The target was the probable GTP-binding protein EngB from bacteria.

Target sequence: MPARFIISAARPEQFPPEGDPEVAFLGRSNVGKSSLLNALVGAEGLGKKGLAFTSSRPGCTQFINFYQVDGGFRFVDLPGYGFAKVPQEKSREWKALIEKYLSDRNALRLCVILLDARRGWMEKDIELRDWLEHNGLPYVVAATKVDKLKSQRERHHSLRALRNGYSGEILECSATTGRGVREIWQAISKIKTKQ

Starting nanobody, numbered sequentially along the chain: QVQLVETGGGLVQAGGSLRLSCAASGNVSRIRNAGWFRQAPGKQRELVAAITASGRARYADSVKGRFTISRDNTKGSVYLQMNSLKPEDTAVYYCAAKAVTSNNTLEDYWGRGTQVTVSS

Folding the sequences together gives this model.
């Protein structure tokens, strides 16, 4: 699906006018969010103009990035969280911006929580999940980097970590292999079922 | 199928009060955004009050200070307390909400409406 950059927003006044349904992508820094986003838009999204969701260095992504995606969606790339090298004041500013978007954005229809399959639910991920549930936001959970689980012991540990306090559906994903891309799109496609 | 049901409408004298309630039925696990709209005869439907998932409310200028929107997430209900009612508040009042269904989708719903009549 081709995609096109709309705007980077550092403040709520910079959010683009409400329009197509929005899917927000959230996760800890370095969870593989940029790689998964690029896999979702495919080679066509990267071809002519080179739209790419690239990993930023830890603590460098400070904006909410809006992308128009063919098929009548916007993808919203929220700043990664939980990286210890970020100054406390910057962490609070990011939290306030993210919460403003999540609380007030009418076009927001679905959140995708990304978890590293090797780590599972960490404290900040649980806080995010609880916050989304409190605010009535539907979400799906994508476990990323499943291709890095090489042994049966690693896969067993991953399952335990992913199920720690959570019994819902988990979509196993790998940007490298394309695993889970279709399933994420199936979840996104349900947004367009109107009336 | 999810439906919104309004209750609490009726006839009241000017200066009186009514409390409207809106409840969701069916496969709704959580209301995210909700609002009350009204439509008087011969007029277009207008927003009266809206409330976000976090509880932040906003109001049409014509009702500020007189109407209060609130919600009870445990019951999945939304309320409109209407005080100091005026004849110009006479209208059919509609509940509208975005809600997460059991199928993990966020859908828009409208109620059938409840009549509010304010006599002078």
């Amino acid at each position: 699906m081709p995609a096109r950059f709309i705007i980077s927003a550092a403040r709520p006044e910079q959010f683009p006018p409400e329009g197509d349904p929005e899917v927000a992508f959230l996760g800890r820094s370095n969870v593989g969010k940029s790689s998964l986003l690029n896999a979702l838009v495919g080679a066509e999204g990267l071809g002519k103009k080179g739209l790419a969701f690239t990993s930023s260095r830890p603590g460098c992504t400070q904006f909410i990035n809006f992308y128009q995606v063919d098929g009548g969606f916007r993808f919203v790339d929220l700043p990664g969280y939980g990286f210890a090298k970020v100054p406390q004041e910057k962490s609070r500013e990011w939290k306030a911006l993210i919460e403003k978007y999540l609380s007030d954005r009418n076009a927001l229809r679905l959140c995708v929580i990304l978890l590293d399959a090797r780590r599972g639910w960490m404290e900040k991920d649980i806080e995010l999940r609880d916050w989304l549930e409190h605010n009535g936001l539907p979400y799906v959970v994508a476990a990323t980097k499943v291709d890095k689980l090489k042994s049966q012991r690693e896969r067993h540990h991953s399952l335990r970590a992913l199920r720690n306090g959570y019994s819902g559906e988990i979509l196993e994903c790998s940007a490298t292999t394309g695993r889970g891309v279709r399933e994420i799109w199936q979840a996104i496609s349900k947004i367009k079922t109107k009336q | 199928q999810v439906q919104l049901v309004e209750t609490g409408g009726g006839l009241v004298q000017a200066g009186g009060s009514l409390r409207l309630s809106c409840a969701a039925s069916g496969n709704v696990s959580r209301i995210r955004n909700a609002g009350w709209f009204r439509q008087a005869p011969g007029k277009q439907r207008e927003l009266v009050a809206a409330i976000t998932a976090s509880g932040r409310a906003r109001y049409a200028d014509s009702v500020k200070g007189r109407f209060t929107i609130s919600r009870d997430n445990t019951k999945g209900s939304v309320y409109l307390q209407m005080n100091s009612l005026k004849p110009e508040d006479t209208a059919v009042y509609y509940c509208a909400a975005k809600a997460v269904t059991s199928n993990n989708t966020l859908e828009d719903y409208w109620g059938r409406g409840t009549q509010v009549t304010v006599s002078s």

All structures were computed, and the effect of each substitution was inferred from the modelled complex rather than measured.

The first candidate, R30L+R32S in CDR1, had lower predicted affinity than the starting design. The binder's Arg30 had hydrogen-bonded to the backbone of the target's Glu133 and lain against His134 and Gly136, while Arg32 had reached the backbone of the target's Leu102 and Asn135. Leucine and serine cannot donate hydrogen bonds at such a distance, which may explain why the candidate could not be placed reliably.

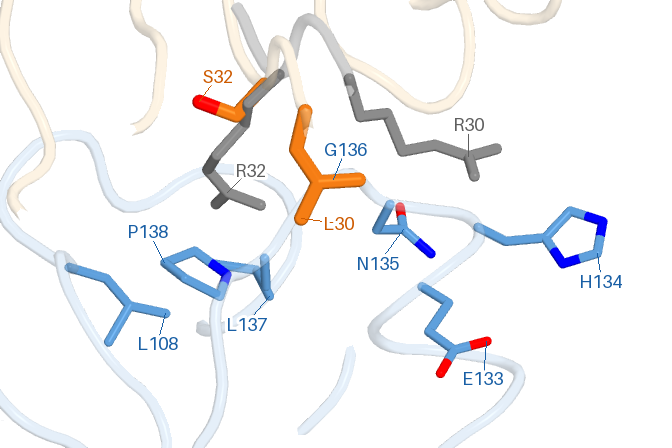
R30L+R32S overlaid on the earlier pose near the target's Glu133 to Pro138, with old side chains gray, new ones orange and target residues blue. Dashes in these pictures mark polar contacts in a single prediction; the text goes by what most predictions agree on, which may be fewer bonds.

L106N, in CDR3, also reduced predicted binding. The binder's Leu106 had rested on the target's Pro138, and with asparagine the binding mode became uncertain. A proline ring offers a nonpolar surface, probably a poor partner for a small amide.

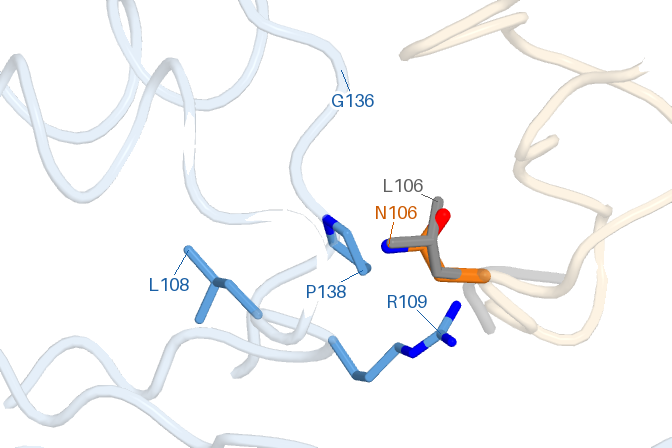
L106N overlaid on the earlier pose, with the target's Leu108, Arg109 and Pro138.

With R30A+E107K, predicted affinity decreased, and again no dependable pose emerged. Alanine removed the long side chain at binder position 30. In CDR3, Glu107 had only grazed the target's Thr193 and Lys194, but reversing its charge beside a lysine could also have been costly.

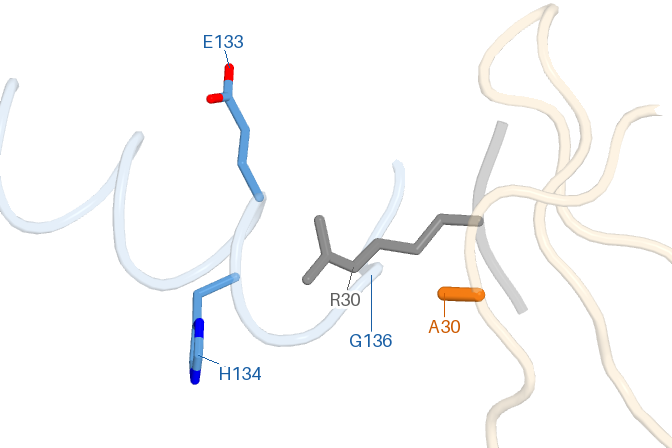
R30A beside the target's Glu133, His134 and Gly136.

A53N+T105L improved predicted binding and became the current lead. In CDR2, Ala53 had simply touched the target's Asn135. Asparagine, which both donates and accepts hydrogen bonds, engaged that residue and the target's Ser103, while its backbone bonded to Asp104. The binder's Arg32 and Asn33 gained backbone partners in the same helical stretch. In CDR3, Leu105 lay against the target's Lys190 as threonine had. The polar network seemed the likelier source of the gain, although neither substitution was tested alone.

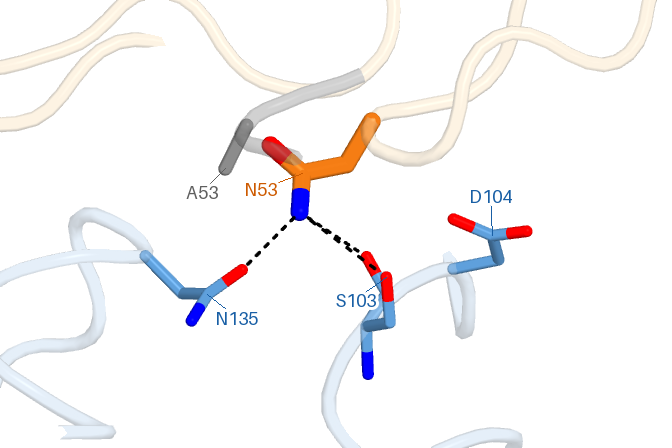
A53N with the target's Ser103, Asp104 and Asn135.

Predicted binding was essentially unchanged by Y109R, which was not retained. Neither tyrosine nor arginine at this binder position made lasting contact with the target, although the binder's Asn53 lost a hydrogen bond to the target's Ser103.

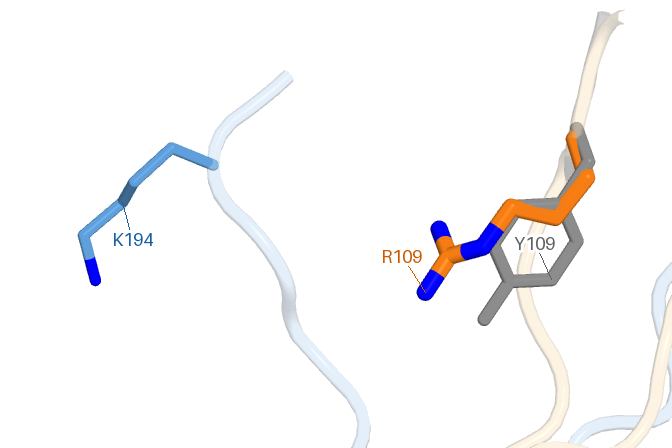
Y109R and the target's Lys194.

R56S+K98L increased predicted affinity, and both substitutions were carried forward. In CDR2, Arg56 had formed a salt bridge with the target's Asp104 but sat close to its Lys100; serine only brushed them. In CDR3, leucine preserved the contact of Lys98 with the target's Asn106. Salt bridges appeared from the binder's Glu107 and Asp108 to the target's Lys192 and Arg109, respectively. Removing two positive charges near basic target residues plausibly outweighed the lost bridge.

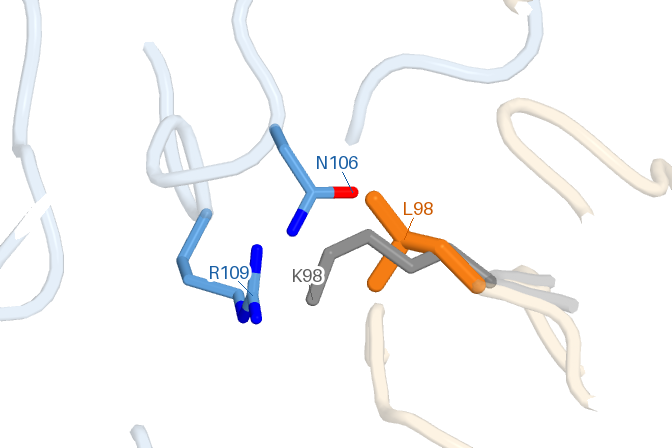
K98L beside the target's Asn106 and Arg109.

The candidate R30S+S56A had lower predicted affinity than the current lead. The binder's Arg30 had bonded to the backbone of the target's His134 and covered Gly136, whereas neither Ser30 nor Ala56 held any contact. The binder's Asn53 also lost two hydrogen bonds, so shortening these side chains may have loosened the neighbouring network.

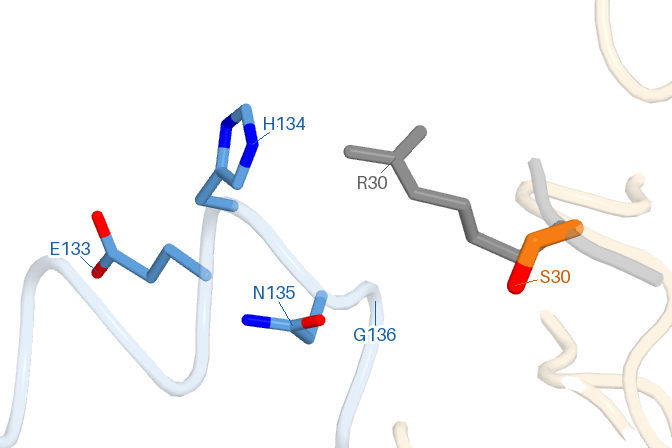
R30S with the target's Glu133 to Gly136.

S29I, in CDR1, gave higher predicted affinity and became the current lead. Neither serine nor isoleucine touched the target consistently, and the only gain was renewed packing of the binder's Leu105 on the target's Lys190. An effect on loop shape was possible, but the contacts did not explain the result.

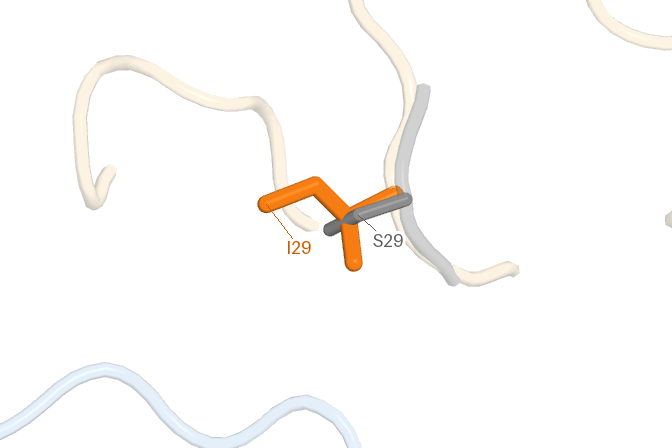
S29I, with no target residue close enough to be drawn.

R32K+N53I sharply reduced predicted binding. Like Arg32, the binder's Lys32 bonded to the backbone of the target's Leu102 and Ser103, but it exchanged Asn135 for Arg105. Ile53 still lay against the target's Ser103 and Asn135 without hydrogen-bonding to either, and the binder's Ser54 lost its backbone bond to the target's Asp104. Charge and shape alone were apparently insufficient at this polar patch.

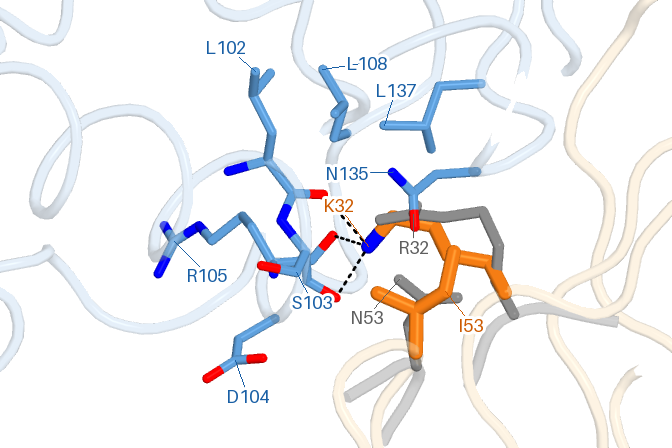
R32K+N53I among the target's Leu102 to Arg105, Asn135 and Leu137.

For R30Y+N104P, predicted affinity was much lower, and the candidate had no well-defined position on the target. Arg30 had lain over the target's Asn135 and Gly136. In CDR3, Asn104 had touched the target's Pro138 and bonded to the backbone of Tyr139, in a strand. Proline cannot donate such a bond and restricts loop geometry, although tyrosine may have shared the blame.

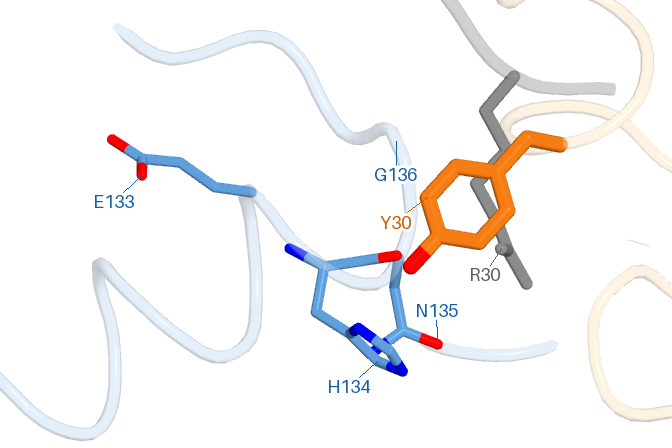
R30Y overlaid on the earlier pose, with the target's Glu133 to Gly136.

L98Q+L105I left predicted binding about the same, and the current lead was kept. The binder's Gln98 traded leucine's packing on the target's Asn106 and Arg109 for a hydrogen bond to the Asn106 backbone. Ile105 left the target's Lys190 and only skimmed Pro138, and the salt bridge from the binder's Glu107 disappeared. Either these contacts mattered little or gains offset losses.

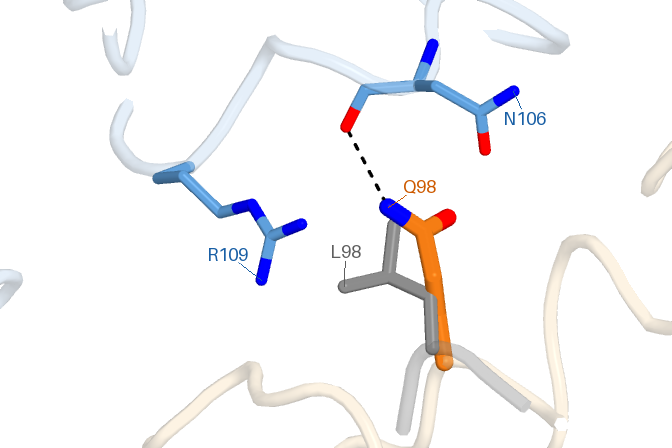
L98Q with the target's Asn106 and Arg109.

N33R alone, in CDR1, caused a large decrease in predicted affinity. Arginine retained the hydrogen bonds of Asn33 to the target's Asn106 and the backbone of Asp104. However, it also pressed against Asp104, with which the binder's Thr52 lost both its hydrogen bond and its packing. The larger side chain probably displaced a useful neighbour.

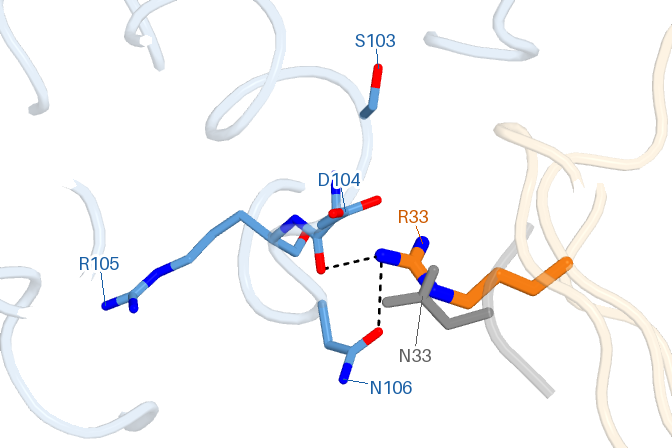
N33R beside the target's Ser103 to Asn106.

R30Y+L106Q greatly reduced predicted binding. The binder's Tyr30 covered the target's Asn135 and Gly136 as arginine had. Gln106 stayed on the target's Pro138 but replaced packing on Arg109 with hydrogen bonds to the backbone of Leu108 and Arg109. Meanwhile, the binder's Arg32 and Asn53 each lost a bond. Taken with L106N, this suggested that position 106 was better served by a hydrophobic side chain, though tyrosine's contribution was unresolved.

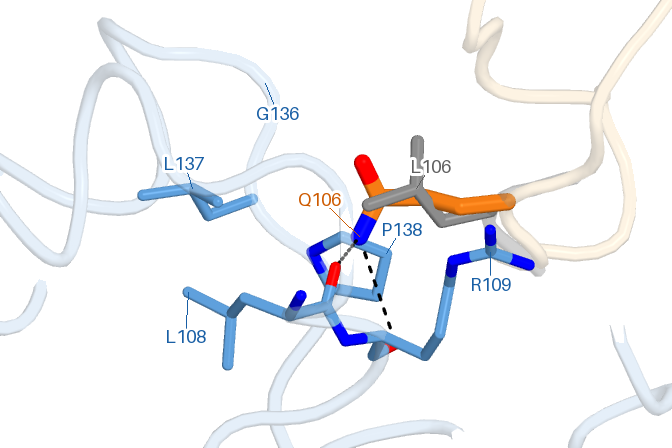
L106Q with the target's Leu108, Arg109 and Pro138.

With R32W+N33S, predicted affinity fell steeply and no trustworthy pose was obtained. The two original binder residues had together hydrogen-bonded to the target's Leu102, Ser103, Asp104, Asn106 and Asn135. A rigid indole and a short hydroxyl side chain were unlikely to span the same partners.

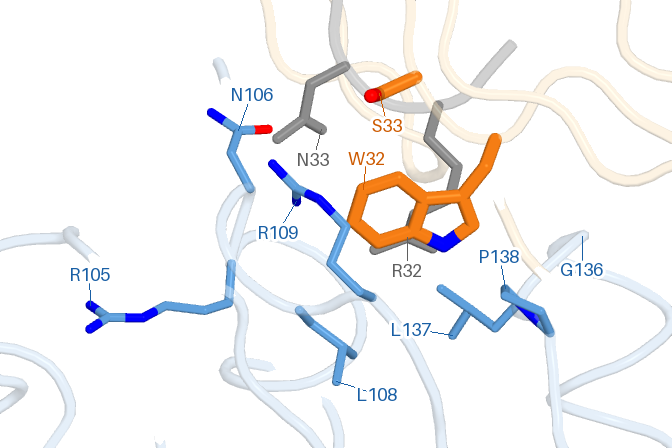
R32W+N33S near the target's Arg105, Asn106 and Gly136 to Pro138.

L98K+V100L increased predicted affinity and was adopted. In CDR3, Val100 had touched only the target's Gly136, whereas the longer leucine also reached Pro138. The restored Lys98 still packed on the target's Asn106, but brought its charge near Arg109, which lost its salt bridge to the binder's Asp108. The binder's Arg30 regained its bond to the target's His134 backbone. Fuller coverage of the nonpolar loop may have outweighed the repulsion, and the result cautioned against crediting K98L for the earlier gain.

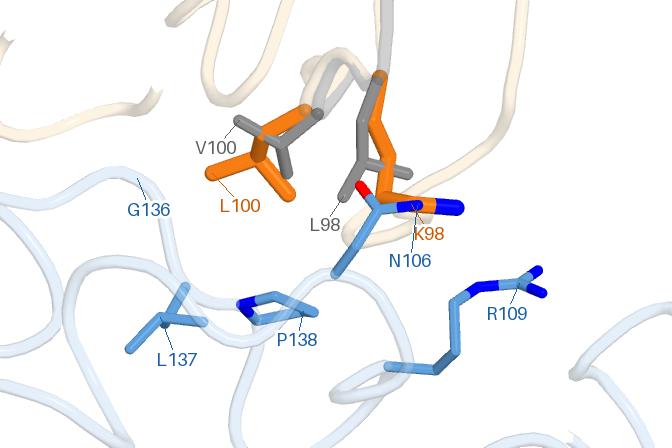
L98K+V100L with the target's Asn106, Arg109 and Gly136 to Pro138.

This last candidate was the best overall. It differed from the start by S29I+A53N+R56S+V100L+T105L, with a confidently modelled interface and much higher predicted affinity.

Final sequence: QVQLVETGGGLVQAGGSLRLSCAASGNVIRIRNAGWFRQAPGKQRELVAAITNSGSARYADSVKGRFTISRDNTKGSVYLQMNSLKPEDTAVYYCAAKALTSNNLLEDYWGRGTQVTVSS

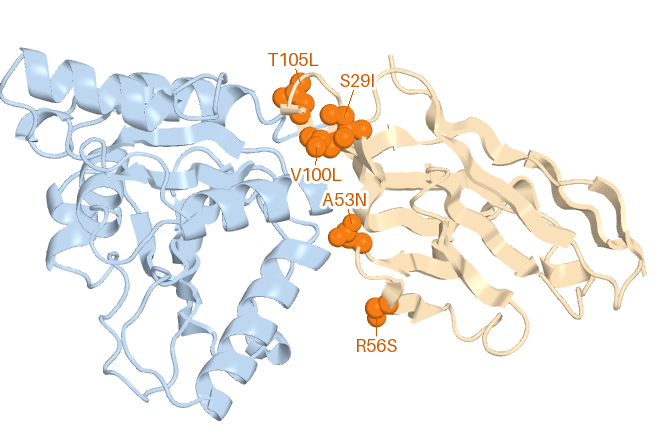
The final complex, with the target pale blue, the binder pale orange and side chains that differ from the start as orange spheres.

Overall, the predictions favored a binder that met two kinds of surface on EngB. The polar patch formed by the target's Leu102 to Asn106, His134 and Asn135 called for hydrogen bonds, many to backbone atoms. These came from the binder's long Arg30 and Arg32 and its compact Asn33, Thr52, Asn53 and Ser54. Every candidate that replaced either arginine had lower predicted affinity, although each carried a second substitution. The target's Gly136 to Pro138 loop suited leucines at binder positions 100 and 106, with the binder's Asn104 bonding to the adjoining strand.

Binder positions 98 and 109 appeared more tolerant. The predictions argued against extra bulk at binder position 33 and a polar amide at 106. On the evidence of paired substitutions, they also disfavored a hydrophobic residue at 53, proline at 104, and positive charge at 56 or 107, near the target's lysines.